# Antibody side-chain swaps against a ketosteroid isomerase-like protein

A histidine on a β-strand, with hydrophobic side chains and acidic loops nearby, marked the site addressed here. The target was a ketosteroid isomerase-like protein from Actinomycetota, and the binder was an antibody Fv. All structures and binding effects were predicted by computation, and none was measured experimentally.

Target sequence: MATIPADRTDPDVALVLACYEAYARGDIDAAVAALHPDVEWIEPEEFPGGGRRTGPAAVAQYLRDSHALWRELTSEPTPYRRGEEIVIVHRIHGRLADGTPHEMTAADVFTLRHGRVVRMHAYADPADVL

Starting antibody: VH: QVQLQESGPGLVKPSETLSLTCTVSGFNPEWFPLHWVRQAPGKGLEWLGVITNEGETIYNTPFTSRLTISVDTSKNQFSLKLSSVTAADTAVYYCARESFFLLTHWGQGTLVTVSS VL: EIVLTQSPDFQSVTPKEKVTITCRASQSVLIFLHWYQQKPDQSPKLLIKHATGLFSGIPSRFSGSGSGTDFTLTINSLEAEDAATYYCQQALSYPLTFGQGTKLEIK

The predicted pose of the binder on its target:
Amino acid sequence: MATIPADRTDPDVALVLACYEAYARGDIDAAVAALHPDVEWIEPEEFPGGGRRTGPAAVAQYLRDSHALWRELTSEPTPYRRGEEIVIVHRIHGRLADGTPHEMTAADVFTLRHGRVVRMHAYADPADVL
Amino acid sequence: QVQLQESGPGLVKPSETLSLTCTVSGFNPEWFPLHWVRQAPGKGLEWLGVITNEGETIYNTPFTSRLTISVDTSKNQFSLKLSSVTAADTAVYYCARESFFLLTHWGQGTLVTVSS
Amino acid sequence: EIVLTQSPDFQSVTPKEKVTITCRASQSVLIFLHWYQQKPDQSPKLLIKHATGLFSGIPSRFSGSGSGTDFTLTINSLEAEDAATYYCQQALSYPLTFGQGTKLEIK
Repeated sequence: MATIPADRTDPDVALVLACYEAYARGDIDAAVAALHPDVEWIEPEEFPGGGRRTGPAAVAQYLRDSHALWRELTSEPTPYRRGEEIVIVHRIHGRLADGTPHEMTAADVFTLRHGRVVRMHAYADPADVL
Repeated sequence: QVQLQESGPGLVKPSETLSLTCTVSGFNPEWFPLHWVRQAPGKGLEWLGVITNEGETIYNTPFTSRLTISVDTSKNQFSLKLSSVTAADTAVYYCARESFFLLTHWGQGTLVTVSS
Repeated sequence: EIVLTQSPDFQSVTPKEKVTITCRASQSVLIFLHWYQQKPDQSPKLLIKHATGLFSGIPSRFSGSGSGTDFTLTINSLEAEDAATYYCQQALSYPLTFGQGTKLEIK
């Protein structure tokens, strides 16, 4: 199944990109607003608090904890399509709590149903999904 | 199948430049910061520096005047140059891939001896 | 620069015993403290990520605890293959730094 650049005007792609913008500014309530009540959210084991969670409340707590590690952050998502899935190659850079510059990249795979995110599975190596 | 492999001369004369190459496969080096770490015989691990996926370099303080780290993404190769070496630079040199603040994959290491 | 001090430097232990290794940071590293195992003539191998997380493929007899400045690696019911040197490493602040190492030998 081929992975190709996504159309940013696609409503589902736009919705997912807006979640990244909300996360970057620390608006976690906005970042989880489009999650299905039964959303499955899987983070890489490399992340602090990595693993599986279910539901917007658990995801919101993870995102708050993750965001709190940064003093400053900039989110640079690049959207792709893989069949019906949306793949975001997500570069994050900024400063950790002590002011040290850091950066990282991951690939986040989203599955949506009727304008709601039903699953997100993040991969530490973008080559695993691209 | 992530792999990193160091290569270079095993013997370098004092005052010369130590030059090493790390060849990588099984991942796209544009997505990961890459680090150099060394270990003198019988001693602990010493971080030398990193090159980020945007090409920025950050070096450990004692090495800022002597160390250059560079990358050639078209060849999947990273390089370390350490100038003006002394016997204190004798060590096993490792390259390592970072993922989310972790050095998850390491090369097997290459011993460089500085001796006249 | 954040200095990591491990204790003990060396320990000789009997198989099946519990071993505790400590790492103290000169200032808080939050949860950004990792543990590595290094066997003779091998590269370091990640054991514990982010203070407490067991890395993939690592036996459950290894565990980590702590946050801030005080961290512990625990090995329950040691096996002969655990003879190695163990390092803590902080990843909060450049320069990245390692503890001086703890060498375990099996009697």

Antibody residues carry the label HC (heavy chain) or LC (light chain), and numbering runs sequentially along each chain. Each candidate was made from, and compared with, the best design so far, called the baseline.

## HC F101Y

HC F101, in CDR-H3, rested against target L96 and H102. Swapping it for tyrosine was predicted to impair binding, so phenylalanine stayed. The candidate could not be placed reliably on the target. One possible reason was the cost of burying a hydroxyl without a hydrogen-bond partner.

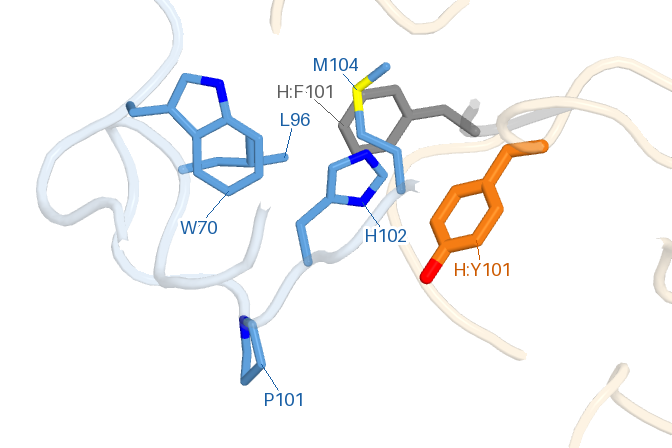
HC F101Y, with the old side chain in gray, the new one in orange, and target W70, L96, P101, H102 and M104 in blue. In every panel, a dashed line is a polar contact in that particular model; a bond that most other predictions lack is treated as absent in the text.

## HC E54T

In CDR-H2, HC E54 formed a salt bridge with target R91 but lay near the like charge of target E103. With threonine, predicted binding was essentially unchanged, and the baseline stood. Threonine hydrogen-bonded to target E103, while the salt bridge disappeared and HC W31 lost contact with target V89 and T105. Gains and losses may have cancelled.

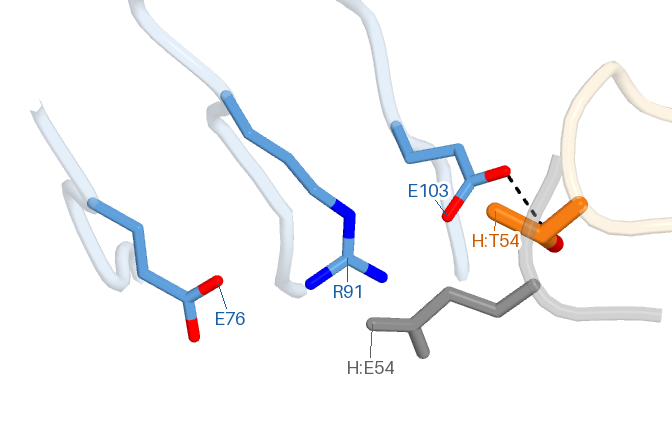
HC E54T beside target E76, R91 and E103.

## LC L92Y

LC L92, in CDR-L3, touched target L96 and D98 and made a backbone hydrogen bond to target H102. The tyrosine candidate was a far poorer predicted binder and was set aside. No dependable arrangement of the complex emerged, though the ring may have been too large for the space leucine occupied.

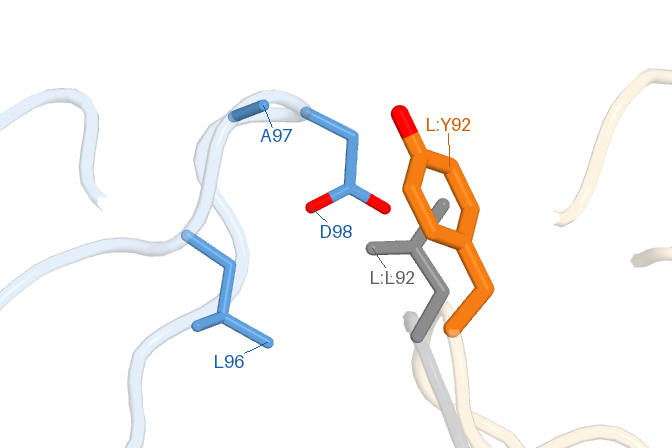
LC L92Y with target L96, A97 and D98.

## HC F100G

The ring of HC F100, in CDR-H3, lay against target F47 and M104. Replacing it with glycine was predicted to improve binding greatly, and this candidate became the baseline.

Glycine only grazed target E46, F47, P48 and M104, but neighboring HC F101 gained contact with target P48 as LC I31 lost it. The ring may have crowded the loop, or glycine's backbone freedom may have let it settle better. A side chain can touch the target and still be a liability.

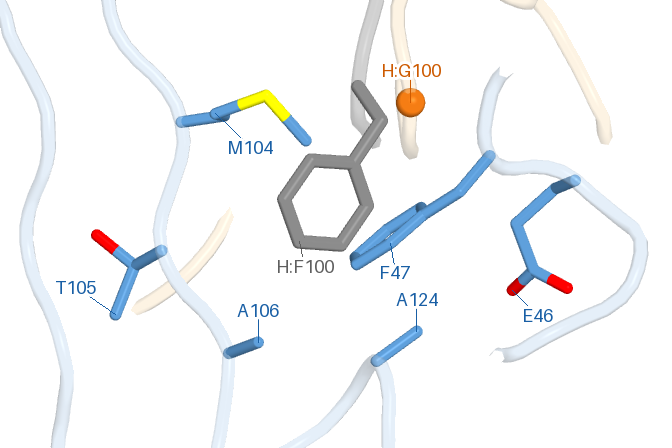
HC F100G among target E46, F47, M104, T105, A106 and A124.

## HC F32Y

HC F32, in CDR-H1, contacted target A124 and D125. Tyrosine here was computed to be strongly unfavorable and was not kept. The model gave no trustworthy placement, so the cause was uncertain, but there may have been no room for a hydroxyl at the ring's tip.

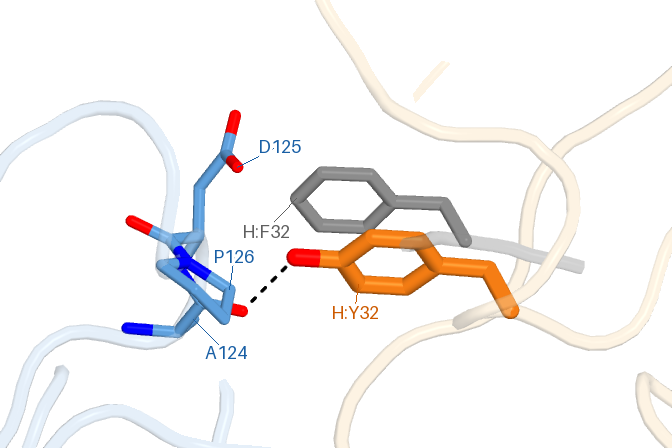
HC F32Y near target A124, D125 and P126.

## HC N28H

HC N28, also in CDR-H1, only brushed target D125. Histidine left predicted binding about the same, and asparagine remained. The new ring scarcely reached target A127, and a hydrogen bond appeared elsewhere between HC E98 and target H102. Neither side chain seemed engaged enough to matter much.

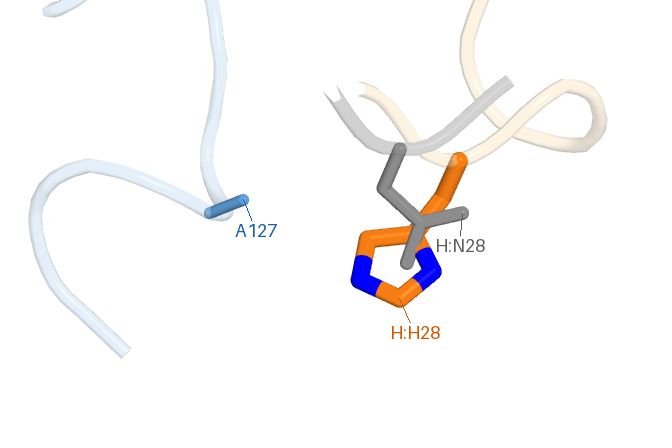
HC N28H and target A127.

## HC R97W

HC R97, in CDR-H3, made only glancing contact with target E46 in this baseline, although it had formed a salt bridge with target D125 in the starting design. With tryptophan, the antibody was much less likely to bind, by the model, and arginine was retained.

No reliable complex was obtained, and the light contact alone did not explain so large a loss. Positive charge may have mattered near these acidic loops, or the rigid indole may have distorted CDR-H3.

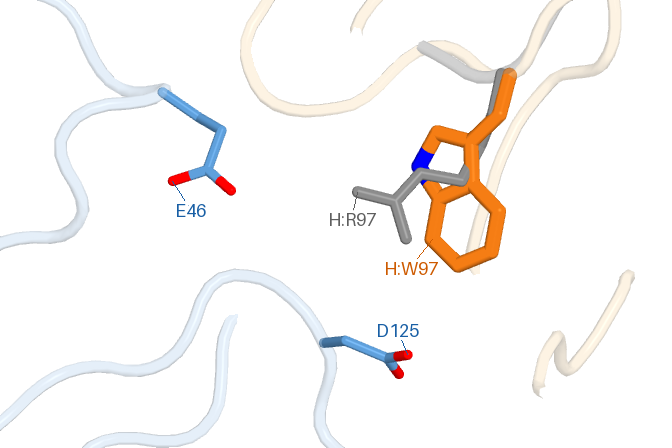
HC R97W with target E46 and D125.

## LC L92H

LC L92 still sat against target L96 and D98, with its backbone hydrogen bond to target H102. Predicted binding was reduced by histidine, and the swap was dropped. Histidine kept only the contact with target D98, while HC E54 gained a backbone hydrogen bond to target E103. Together with the tyrosine result, this suggested that a branched aliphatic side chain fitted here better than a polar ring.

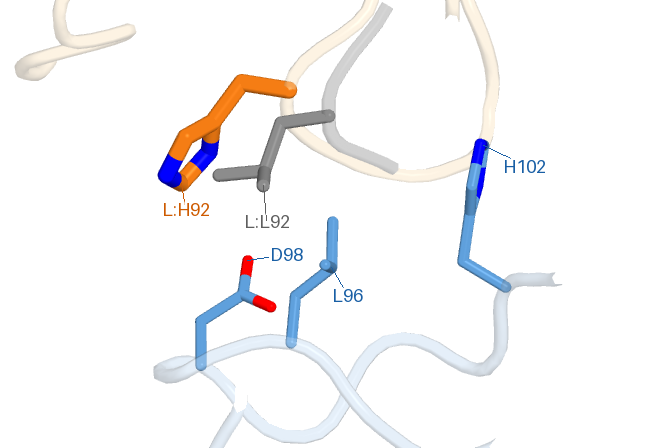
LC L92H beside target L96, D98 and H102.

## HC W31T

HC W31, in CDR-H1, spread across target V89, T105 and P126. Threonine made a poorer predicted binder, leaving the baseline in place. It held no lasting contact with the target, and nearby HC F32 lost touch with target A124. CDR-H2 also traded contacts around target E103 and lost a hydrogen bond to target T105. The broad indole probably both covered this patch and steadied its neighbors.

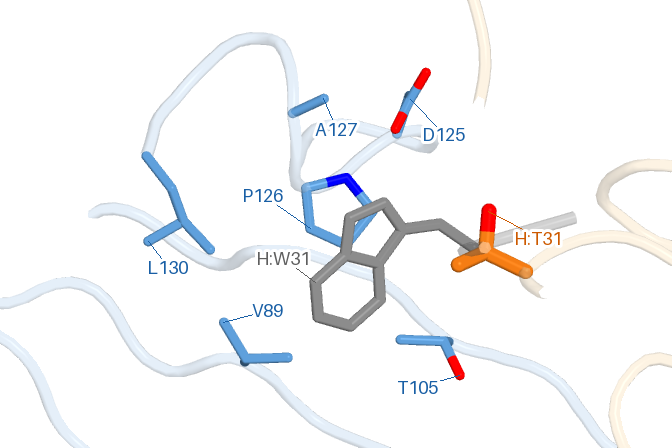
HC W31T with target V89, T105, D125, P126, A127 and L130.

## HC T52K

HC T52, in CDR-H2, touched target E103 and hydrogen-bonded to it. The swap to lysine was computed to be roughly neutral and was not carried forward. Lysine lay against target E103 without a hydrogen bond or salt bridge, and HC E54 no longer sat close to that like charge. Eased repulsion may have offset the lost bond.

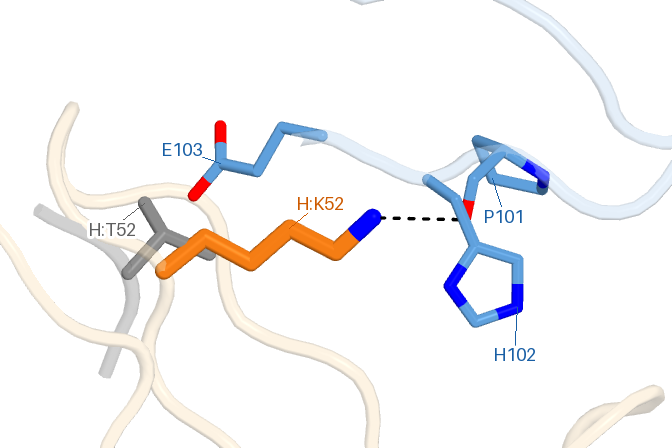
HC T52K near target P101, H102 and E103.

## HC W31F

HC W31, spanning target V89, T105 and P126, was next changed to phenylalanine. This was predicted to impair binding, so tryptophan stayed. The smaller ring reached target T105 and P126 but missed V89, and a new backbone hydrogen bond between HC E54 and target E103 apparently did not compensate. Both swaps at this position pointed to a need for tryptophan's full breadth.

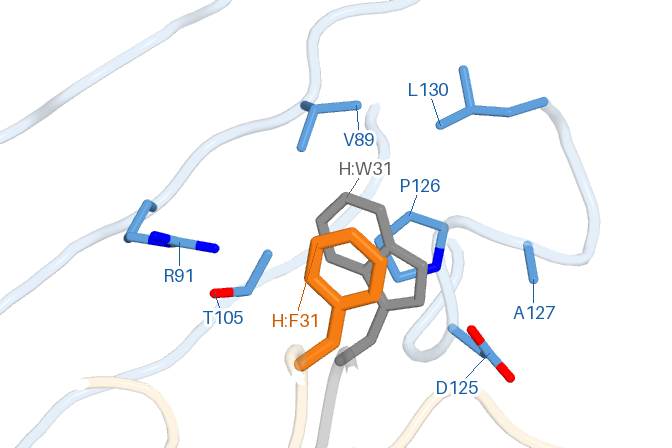
HC W31F among target residues including V89, R91, T105 and P126.

## HC N53T

HC N53, in CDR-H2, leaned on target E103 and hydrogen-bonded to target T105. With threonine, predicted binding was greatly improved, and the candidate became the baseline.

Threonine hydrogen-bonded to target R91 and E103 and added a backbone hydrogen bond to the latter. HC T52 lost its close fit against target E103, while the like-charge approach of HC E54 disappeared. A hydroxyl can both donate and accept hydrogen bonds, which probably suited these oppositely charged target residues.

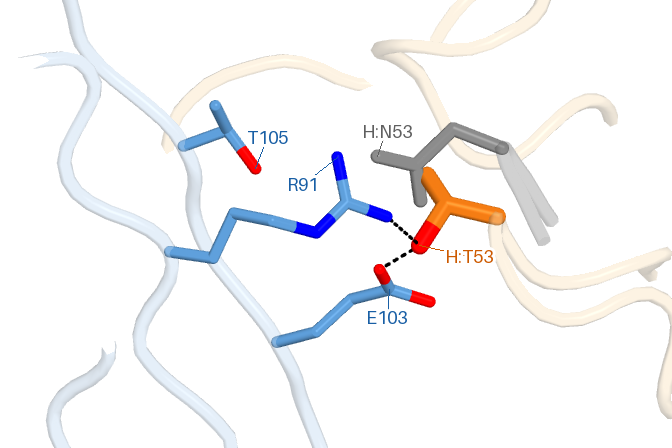
HC N53T with target R91, E103 and T105.

## LC F32L

LC F32, in CDR-L1, met target L69 and L96. The leucine candidate was a better predicted binder and took over as the baseline. Leucine itself only skimmed target L96. Elsewhere, HC S99 gained a hydrogen bond to target E46 and LC Y94 reached target H102, although LC S56 lost its backbone hydrogen bond to target E45. The benefit seemed indirect, perhaps because less bulk let other loops approach.

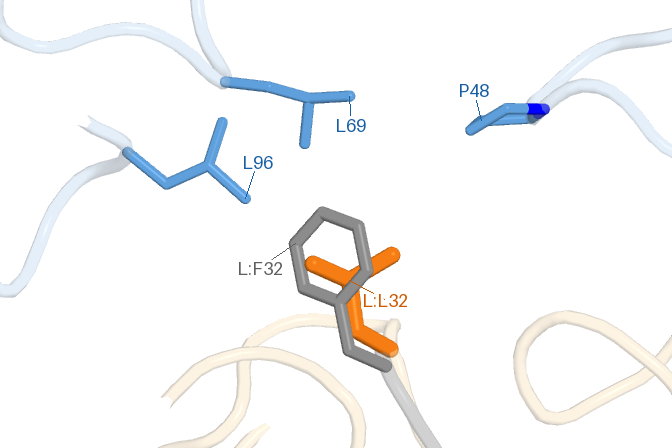
LC F32L beside target P48, L69 and L96.

## HC T104V

HC T104, in CDR-H3, rested on target E46. Valine, similar in shape but lacking the hydroxyl, left the antibody about as likely to bind, by the model, and was not adopted. Its contact with target E46 was faint, while LC S56 gained hydrogen bonding to target E45. The threonine hydroxyl appeared dispensable.

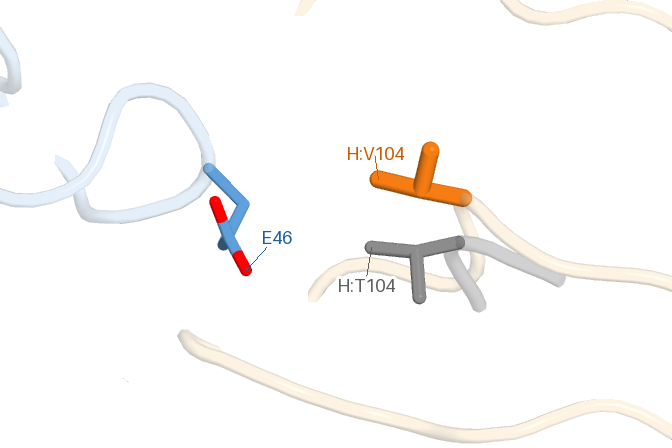
HC T104V and target E46.

## LC F55Y

LC F55, in CDR-L2, lay alongside target E45. Predicted binding was effectively unchanged with tyrosine, so the baseline held. The ring kept the same contact, although HC W31 lost one with target R91. Unlike HC F32 and HC F101, this position seemed able to accommodate an added hydroxyl.

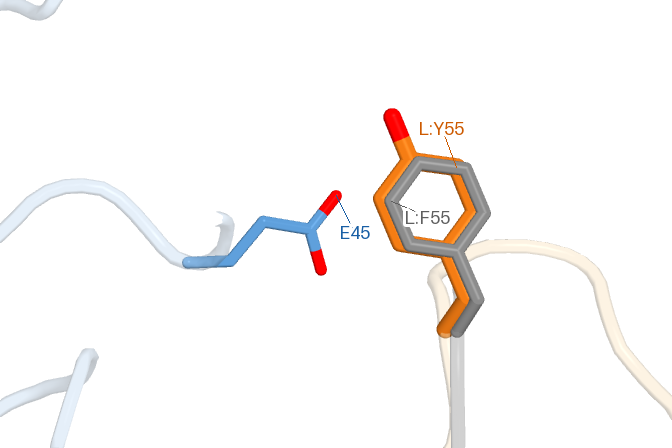
LC F55Y next to target E45.

## The resulting design: HC F100G, HC N53T and LC F32L

The best design carried these three swaps and was a far better predicted binder than the start, with a confidently modelled interface.

Final antibody: VH: QVQLQESGPGLVKPSETLSLTCTVSGFNPEWFPLHWVRQAPGKGLEWLGVITTEGETIYNTPFTSRLTISVDTSKNQFSLKLSSVTAADTAVYYCARESGFLLTHWGQGTLVTVSS VL: EIVLTQSPDFQSVTPKEKVTITCRASQSVLILLHWYQQKPDQSPKLLIKHATGLFSGIPSRFSGSGSGTDFTLTINSLEAEDAATYYCQQALSYPLTFGQGTKLEIK

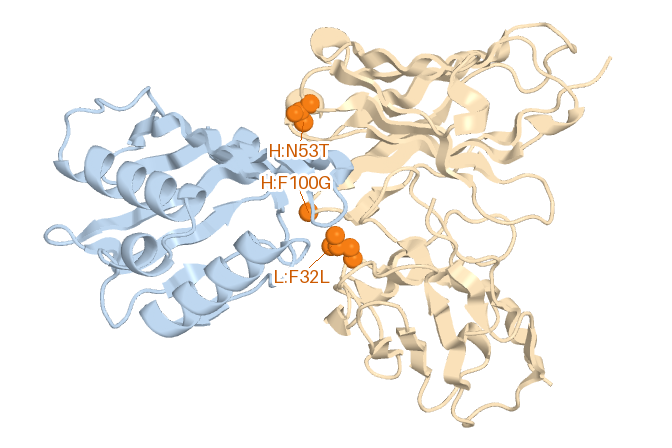
The whole final complex, with the target in pale blue, the antibody in pale orange and side chains that differ from the start as orange spheres.

## What the predictions favored

The predictions favored well-fitted hydrophobic side chains at the main contacts. HC F101 lay among target P48, W70, L96, H102 and M104, and LC L92 met target L96 and D98. HC W31 supplied a broad ring over target V89, R91, T105 and P126, with HC F32 against target A124 and D125.

Around target R91 and E103, the preferred residue was the short, hydroxyl-bearing HC T53, while HC positions 52 and 54 tolerated the alternatives tried. Target E46 was met by a salt bridge from HC R97 and a hydrogen bond from HC S99. Less bulk was favored at HC 100 and LC 32, where glycine and leucine, respectively, were preferred to phenylalanine.

By the model, the changes to avoid were adding a hydroxyl to HC F32 or HC F101, shrinking HC W31, putting a polar ring at LC 92, and exchanging HC R97 for tryptophan.